# Side-chain swaps in a minibinder against a Catenulispora TfoX protein

The target is a TfoX N-terminal domain-containing protein from Catenulispora.

Target sequence: MSATQERFAELVARYLGVEGVTCPGTEPGARGFGRGGLKVNGKLFAMVSQDRLVLKLPSERVDQLSADGAGDRFDPRKNGVEMREWLVVDPDSDVDWERLAEEARVFVGAGGK

Starting binder: SEEIERAVEEALESMSDEERQRFLNFLQDIAEREIRAFEAELAAVEPGSPEAEELEDLLDITESLYLFFVLRLEQVEARLRNQ

Backbone model:
């Protein structure tokens, strides 16, 4: 298991038992699917893709974090098609994963998509 | 969306990893095209209108499915590399 996956597992552990939050592998009927990510009220807000933390955040927050060097807009296929409300965190950055994931949970949980 | 994800998971169970890779790539292509189409439509309608809200809901659903396919394909490709 990579360092990123270990750190993500620690992040997931902070959400165990939190109302409305579903952790990977705990959903009814979950097989393989539960290794996807963290959901709040059924909506994904955090995951690991290509060994990097990916978070759903407001577009302007993604742009701010990108300008600060914390990450970039997520381009899952590396084909130039970016997702405006998804940040991929630079693994070498000093960002606090717990704080950013909580921002993501609040954003998605408030119905902000 | 969870209904679609469950149906896709059930379909994947009967496939080889090579078949899964092709199937998931196909689904990613479709979802990506739909996202681009909805974004283009959204740019053409009045912000905050009922039409814009409907398109944003469709985008949210389609993006969730797209990321579901992305994650499953990463798992399949990792297994294929370890053969």
């Amino acid at each position: 298991m990579s360092a990123t996956q270990e750190r993500f597992a620690e992040l997931v552990a902070r959400y165990l038992g939190v109302e409305g939050v579903t952790c990977p592998g705990t959903e009814p009927g979950a097989r393989g699917f539960g290794r996807g990510g963290l959901k709040v009220n059924g909506k994904l807000f955090a995951m690991v893709s290509q060994d990097r933390l990916v978070l759903k955040l407001p577009s302007e927050r993604v742009d701010q974090l990108s300008a600060d060097g914390a990450g970039d807009r997520f381009d899952p296929r590396k084909n130039g098609v970016e997702m405006r409300e998804w940040l991929v965190v630079d693994p070498d950055s000093d960002v606090d994963w717990e704080r950013l994931a909580e921002e993501a949970r609040v954003f998605v949980g408030a119905g902000g998509k | 969306s969870e209904e679609i994800e469950r149906a896709v998971e059930e379909a994947l169970e009967s496939m080889s990893d090579e078949e899964r890779q092709r199937f998931l790539n196909f689904l990613q292509d479709i979802a990506e095209r739909e996202i681009r189409a909805f974004e283009a439509e959204l740019a053409a309608v009045e912000p905050g209108s009922p039409e814009a809200e409907e398109l944003e809901d469709l985008l949210d659903i389609t993006e969730s499915l797209y990321l579901f396919f992305v994650l499953r394909l990463e798992q399949v490709e990792a297994r294929l590399r370890n053969q």

Every structure and effect described here comes from a computed prediction of how the chains fit together, with nothing measured.

## Gln28Lys, Asp29Gln and Arg36Ala

On the binder's second helix, Gln28 hydrogen-bonds to target Arg77, Asp29 forms a salt bridge with it, and Arg36 rests on target Val81. Swapping all three is expected to reduce affinity sharply, so the starting design remains the incumbent. None of the replacements holds a steady contact. Removing an acid and adding a lysine beside the positive Arg77 probably contributes.

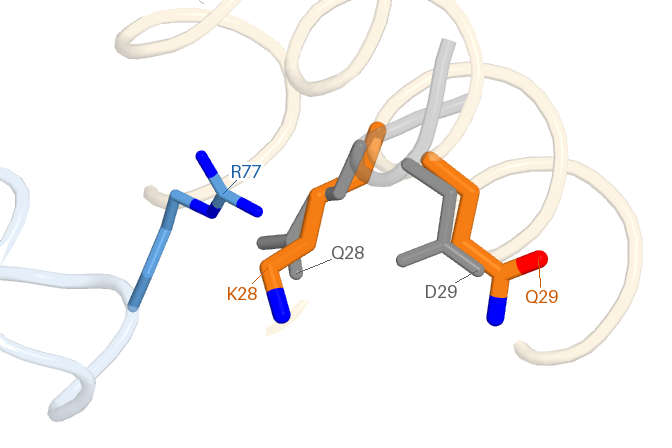
Gln28Lys and Asp29Gln beside target Arg77, with old side chains in gray, new ones in orange and the target in blue. Here and below, any dashes link polar atoms that lie close in one sampled model; the text goes by what most predictions agree on, which may be fewer bonds.

## Gln28Tyr, Glu56Pro and Asp57Val

Binder Gln28 bonds to target Arg77; on the third helix, Glu56 has no steady partner and Asp57 pairs with target Lys113. This candidate is expected to reduce affinity. Tyr28 lies against Arg77 and bonds to target Asn79, but the binder shifts and the salt bridges to Arg77 and Lys113 disappear. Proline may also distort the helix.

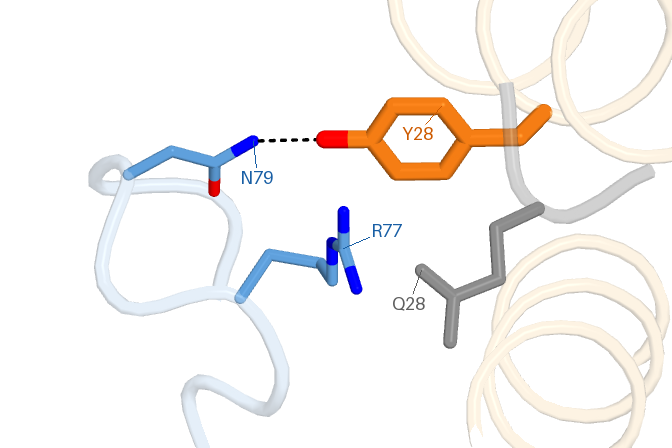
Gln28Tyr with target Arg77 and Asn79.

## Glu32Asn and Leu67Trp

Binder Glu32 engages target Arg77, Asn79 and Val81, while Leu67 sits in a hydrophobic patch of target Leu44, Met47, Phe74, Met83 and Trp86. A large reduction in affinity is expected. Asn32 only grazes the target, and Trp67 reaches target Ser49 and Val54 as the binder shifts. Both the lost charge and the added bulk could be responsible.

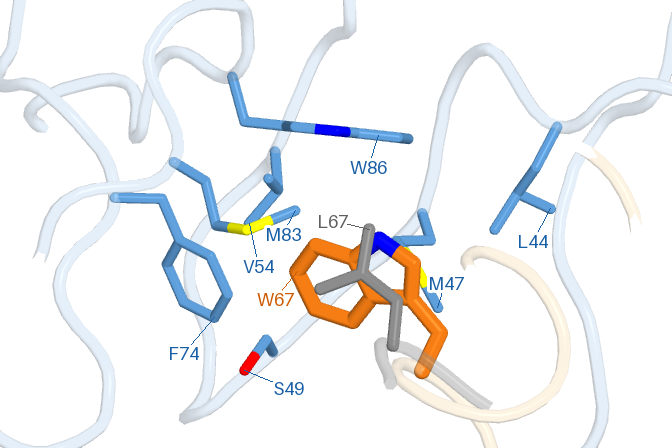
Leu67Trp among target Leu44, Met47, Ser49, Val54, Phe74, Met83 and Trp86.

## Glu63Tyr and Arg72Val

Binder Glu63 lies against target Met83, and binder Arg72 against target Phe33. The pair of swaps is expected to reduce affinity. Both contacts survive, and Tyr63 adds a hydrogen bond to the backbone of target Glu82. However, salt bridges from binder Glu5 and Asp60 to target Lys39 and Lys56 are lost, which may outweigh the gains.

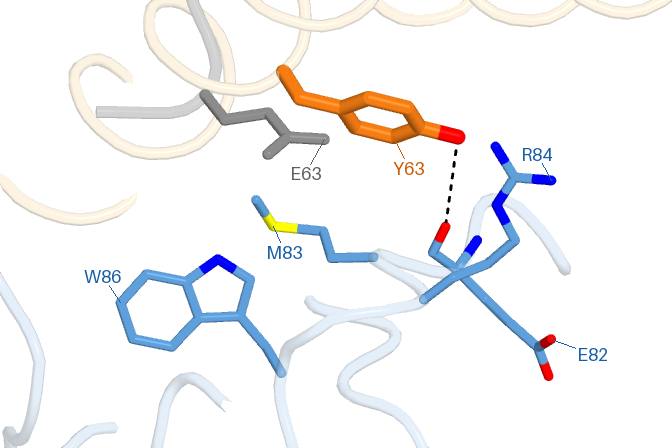
Glu63Tyr with target Glu82, Met83, Arg84 and Trp86.

## Glu32Gln, Arg36Lys and Glu74Lys

In the incumbent, Glu32 pairs with target Arg77, Arg36 touches target Val81, and Glu74 hydrogen-bonds to target Ser49 and the Gln50 backbone. These swaps are expected to reduce affinity greatly. The candidate cannot be placed reliably, so its contacts are unknown. Losing two acids plausibly suits this arginine-rich site poorly.

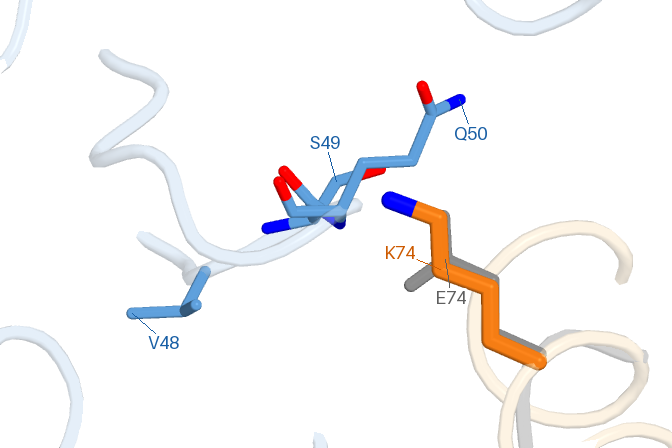
Glu74Lys laid onto the incumbent's pose, near target Val48, Ser49 and Gln50.

## Gln28Met and Val70Ile

Binder Gln28 bonds to target Arg77, and binder Val70 rests on target Pro76. Affinity is expected to stay about the same, and neither swap is kept. Met28 and Ile70 touch the same partners, while binder Asn25 gains a hydrogen bond to Arg77, perhaps making up for the one glutamine supplied.

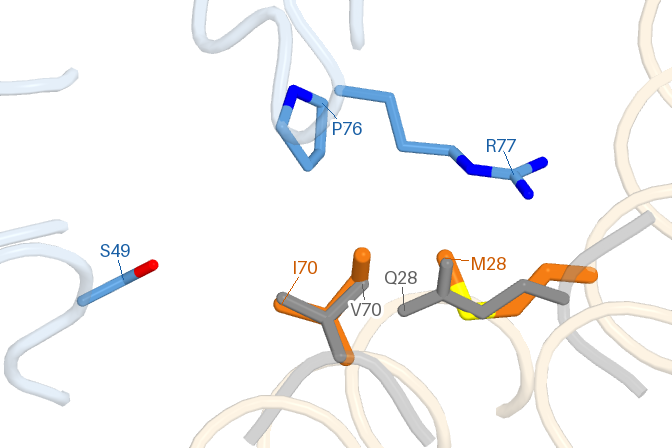
Val70Ile and Gln28Met with target Ser49, Pro76 and Arg77.

## Glu32Ser, Leu67His and Phe68Asn

The binder's Glu32 holds target Arg77, its Leu67 occupies the hydrophobic patch, and its Phe68 meets target Phe33. The expected result is a steep reduction in affinity. No dependable arrangement of the chains emerges. Giving up a salt bridge while making two nonpolar contacts polar may remove too much at once.

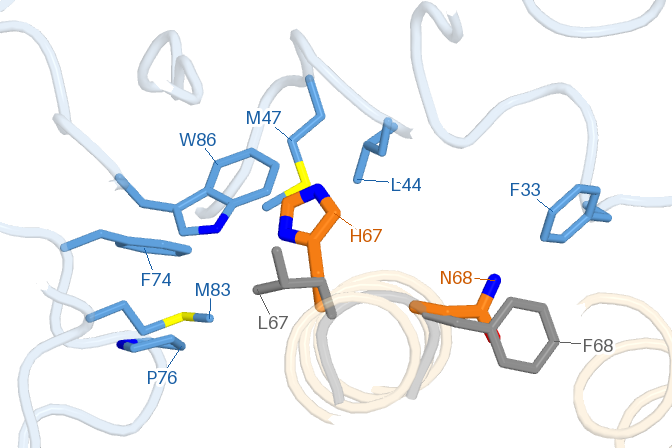
Leu67His and Phe68Asn laid onto the incumbent's pose, with target residues including Phe33, Met47, Phe74 and Trp86.

## Glu32Phe, Leu71Lys and Arg72Ile

Binder Glu32 pairs with target Arg77, Leu71 covers target Gly36 and Met47, and Arg72 touches target Phe33. Together the swaps are expected to reduce affinity substantially. Phe32 retains only target Val81, Lys71 bonds to the backbone of target Val48, and Ile72 meets target Phe33 and Gly34. The missing salt bridge and lost leucine packing are likely costs.

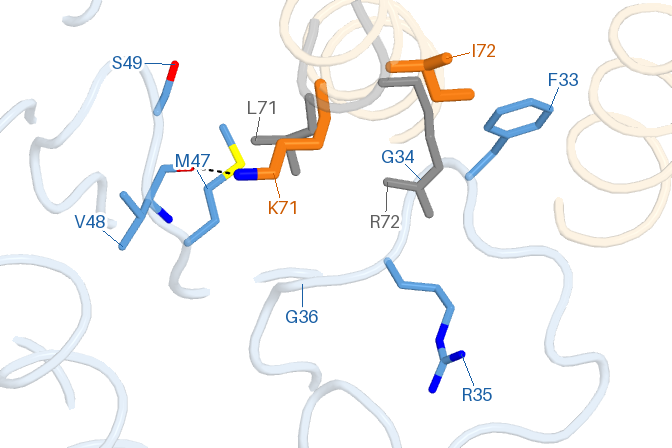
Leu71Lys and Arg72Ile with target residues including Phe33, Gly34, Gly36, Met47 and Val48.

## Gln28Met and Ser64Glu

Binder Gln28 bonds to target Arg77, whereas binder Ser64 has no steady partner. This candidate is expected to enhance affinity and becomes the incumbent. The binder shifts, Met28 lies along Arg77, and Glu64 forms a salt bridge with target Lys43. That new pair is the likelier cause, since Met28 alongside Val70Ile made little difference, though neither swap is tested alone.

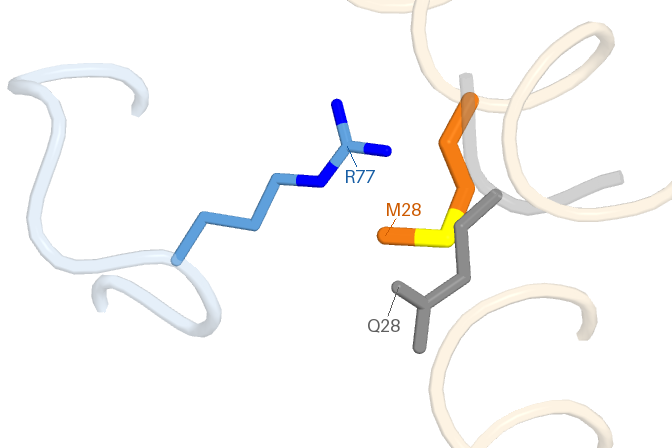
Gln28Met beside target Arg77.

## Val70Ile and Gln75Glu

Binder Val70 contacts target Pro76, and binder Gln75 contacts target Arg31. The swaps are expected to reduce affinity. Ile70 stays on Pro76, while Glu75 leaves Arg31 and only brushes target Arg35. The new charge may lack a close enough partner in this setting.

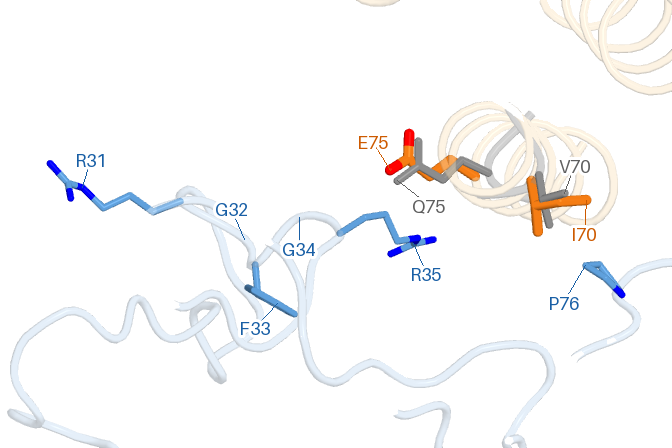
Gln75Glu and Val70Ile with target Arg31 through Arg35 and Pro76.

## Glu39Asp and Leu67Asn

Binder Glu39 grazes target Glu82 and Arg84, and binder Leu67 sits against target Met47, Phe74 and Trp86. Essentially unchanged affinity is expected, so the incumbent stays. Asp39 has no stable contact, but Asn67 keeps all three neighbours. The patch apparently tolerates a neutral polar side chain of roughly leucine's size.

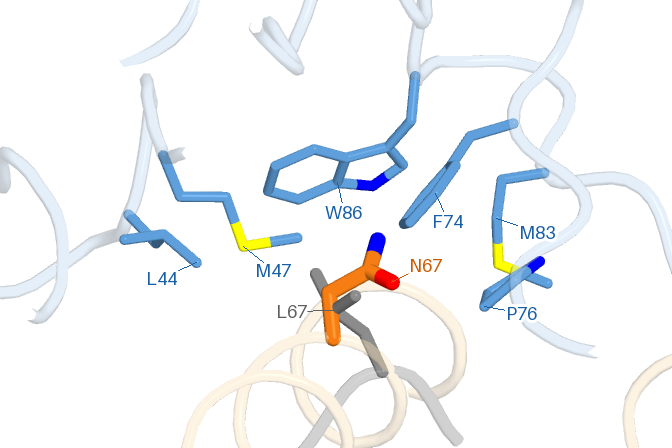
Leu67Asn among target Leu44, Met47, Phe74, Pro76, Met83 and Trp86.

## Arg36His, Leu59Glu and Glu74Thr

Binder Arg36 and Leu59 lean on target Val81 and Arg84 respectively, and binder Glu74 bonds to target Ser49. This combination is expected to reduce affinity markedly. His36 and Glu59 scarcely reach their partners, and Thr74 makes no lasting contact, probably because it is too short. The three losses may add up.

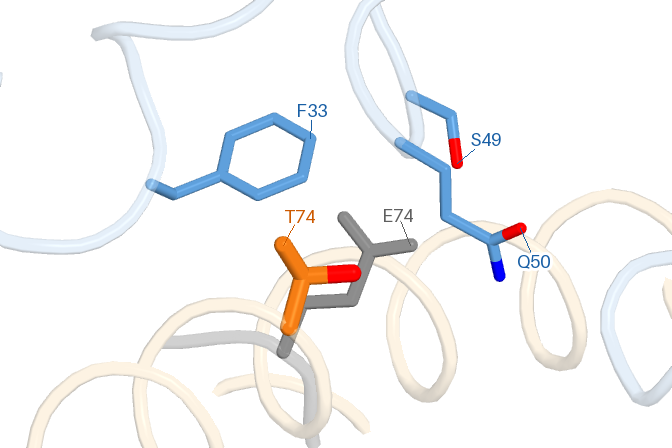
Glu74Thr with target Phe33, Ser49 and Gln50.

## Glu63Phe and Leu67Lys

Binder Glu63 now touches target Met83 and pairs with target Arg84, while binder Leu67 occupies the hydrophobic patch. A severe reduction in affinity is expected. The prediction settles on no reliable placement. Burying lysine's charge among nonpolar residues is a plausible cause, although the bulk of Phe63 could also matter.

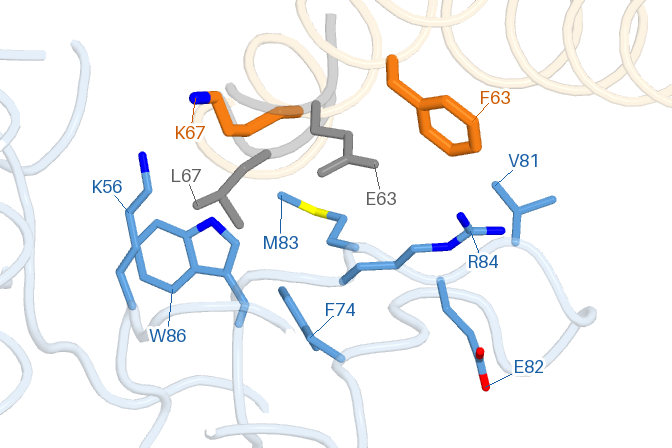
Glu63Phe and Leu67Lys with target residues including Phe74, Met83, Arg84 and Trp86.

## Glu63Ala and Gln75Glu

Binder Glu63 engages target Met83 and Arg84, and binder Gln75 rests on target Arg31. These swaps are expected to enhance affinity, and both are carried forward. Ala63 just brushes Met83, and Glu75 settles against target Arg35. Arg84 now pairs with binder Glu39, and binder Asp60 returns to target Lys56. Since Glu75 did not help alongside Ile70, the small alanine may be what allows a better arrangement of charges.

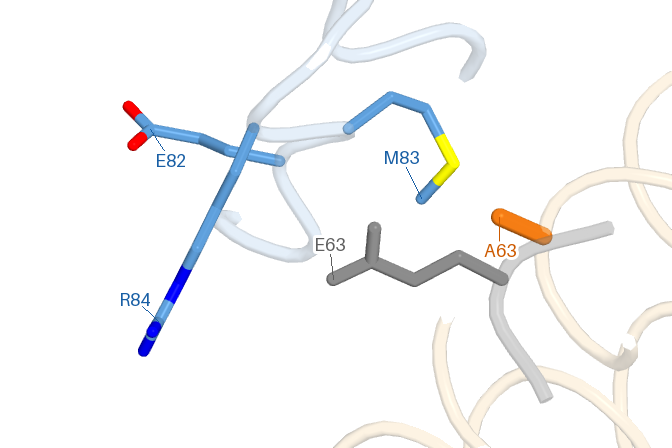
Glu63Ala with target Glu82, Met83 and Arg84.

## Arg36Met, Glu39Arg and Leu42Phe

Binder Arg36 touches target Val81, while binder Glu39 pairs with target Arg84 and Leu42 skims it. The candidate is expected to leave affinity roughly level and is not adopted. Met36 grazes Val81, and Phe42 has no steady partner. Arg39 brings a like charge near Arg84 but bonds to the backbone of target Glu82, which may compensate.

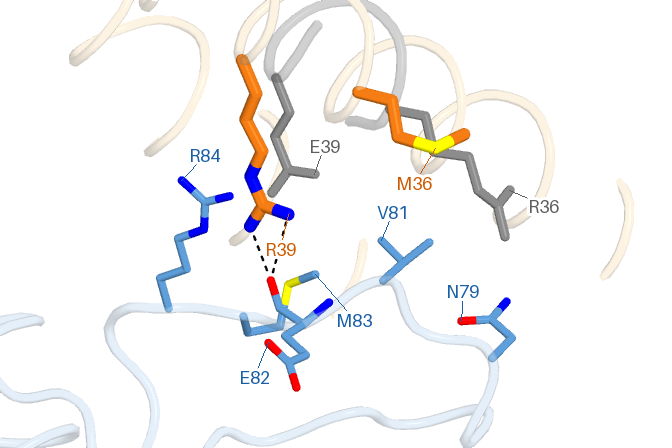
Glu39Arg and Arg36Met with target Asn79 and Val81 through Arg84.

## Glu9Asp, Ile35Tyr and Arg36Leu

In the incumbent, Glu9 has no steady contact, and Ile35 and Arg36 both touch target Val81. Enhanced affinity is expected, and all three swaps are kept. Asp9 meets target Ala30, Leu36 stays on Val81, and Tyr35 lies on target Met83 while bonding to the Arg84 backbone. Binder Leu12 and Arg20 also gain target Phe33, and binder Glu13 bonds to target Arg31. Fuller engagement of both target loops probably explains the gain.

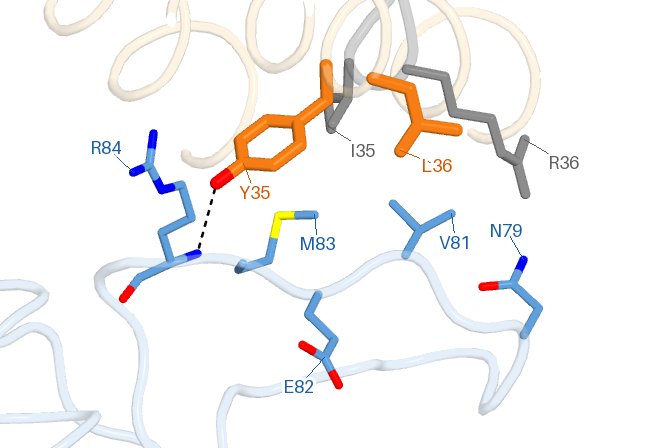
Ile35Tyr and Arg36Leu with target Asn79 and Val81 through Arg84.

## Asp9Glu, Glu64Ala and Val70Ile

Binder Asp9 touches target Ala30, Glu64 pairs with target Lys43, and Val70 rests on target Pro76. Changing them is expected to reduce affinity. Glu9 gains a salt bridge to target Arg35, but Ala64 loses Lys43 and Ile70 hardly reaches Pro76. This fits a useful role for Glu64 without isolating it.

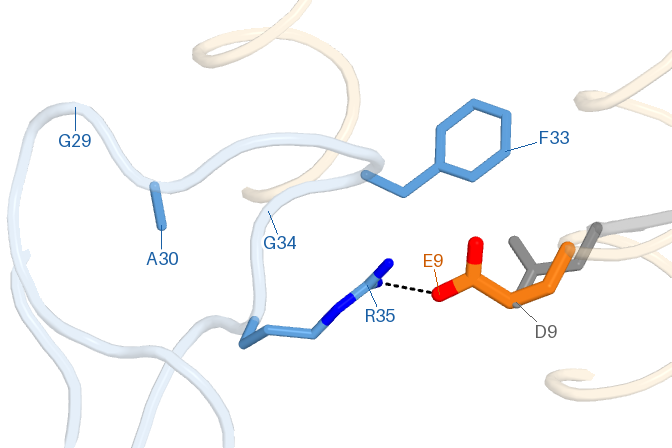
Asp9Glu with target Gly29, Ala30, Phe33, Gly34 and Arg35.

## Glu39Pro and Glu75Gln

Binder Glu39 pairs with target Arg84. Binder Glu75 now lies against target Phe33 and Arg35 and bonds to the backbone of Gly34 and Arg35. The swaps are expected to reduce affinity heavily. Pro39 loses contact, and Gln75 only skims the loop. Proline may disturb the second helix, and glutamine probably holds the backbone NH groups less well than a carboxylate does.

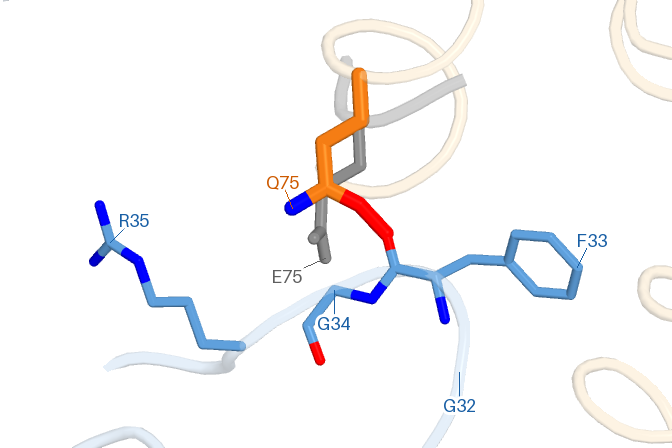
Glu75Gln with target Gly32, Phe33, Gly34 and Arg35.

## Glu13Ile, Tyr35Arg and Arg72Lys

Binder Glu13 bonds to the backbone of target Arg31, Tyr35 engages target Met83 and Arg84, and Arg72 touches target Phe33. Reduced affinity is expected. Lys72 keeps Phe33, but Ile13 loses contact, and the binder's new Arg35 bonds to the backbone of target Glu82 without covering Met83. Weaker contact with both loops is the likely reason.

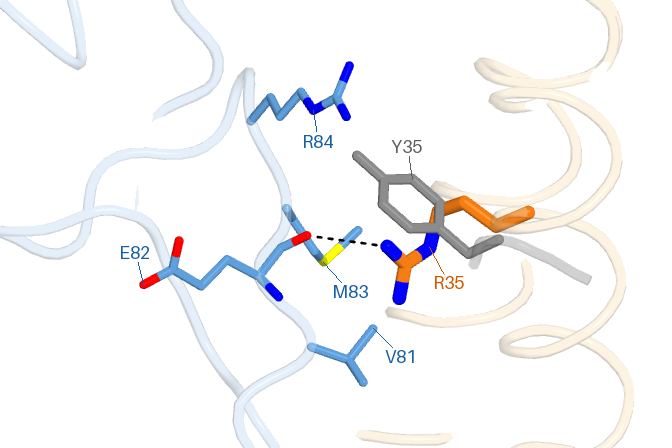
Tyr35Arg with target Val81, Glu82, Met83 and Arg84.

## The final design and what the predictions favor

The best design carries Glu9Asp, Gln28Met, Ile35Tyr, Arg36Leu, Glu63Ala, Ser64Glu and Gln75Glu. Together they are expected to enhance affinity greatly over the start, and the interface is predicted with confidence.

Final binder: SEEIERAVDEALESMSDEERQRFLNFLMDIAEREYLAFEAELAAVEPGSPEAEELEDLLDITAELYLFFVLRLEEVEARLRNQ

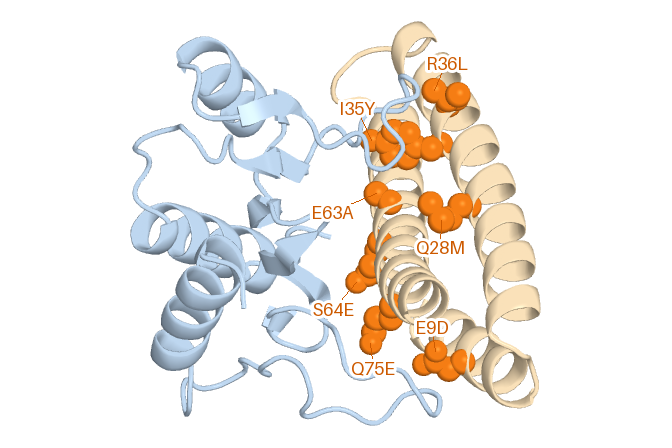
The final complex, with the target in pale blue, the binder in pale orange and side chains that differ from the start as orange spheres.

The predictions favor binder acids facing the target's basic residues: Asp29 and Glu32 at Arg77, Asp60 at Lys56, Glu64 at Lys43, and Glu74 at Arg35 and nearby Ser49. Binder Glu39 pairs with target Arg84 but seems more replaceable. Binder Glu75 appears useful when it can reach the backbone of target Gly34 and Arg35.

Between these charges, moderately sized, uncharged side chains are favored: binder Leu67 on target Met47, Phe74 and Trp86, Leu71 on target Gly36 and Met47, and Val70 on target Pro76. On one flank, binder Tyr35 and Tyr66 cover target Met83 and Leu36 covers target Val81, with a small residue at binder position 63. On the other, binder Leu12, Arg20, Arg72 and Val76 gather around target Phe33.

The predictions disfavor removing the binder's acids at 32 or 74, lysine at 67 or 71, large aromatics at 63 or 67, and proline within the helices. Each of these preferences is inferred from swaps made in combination.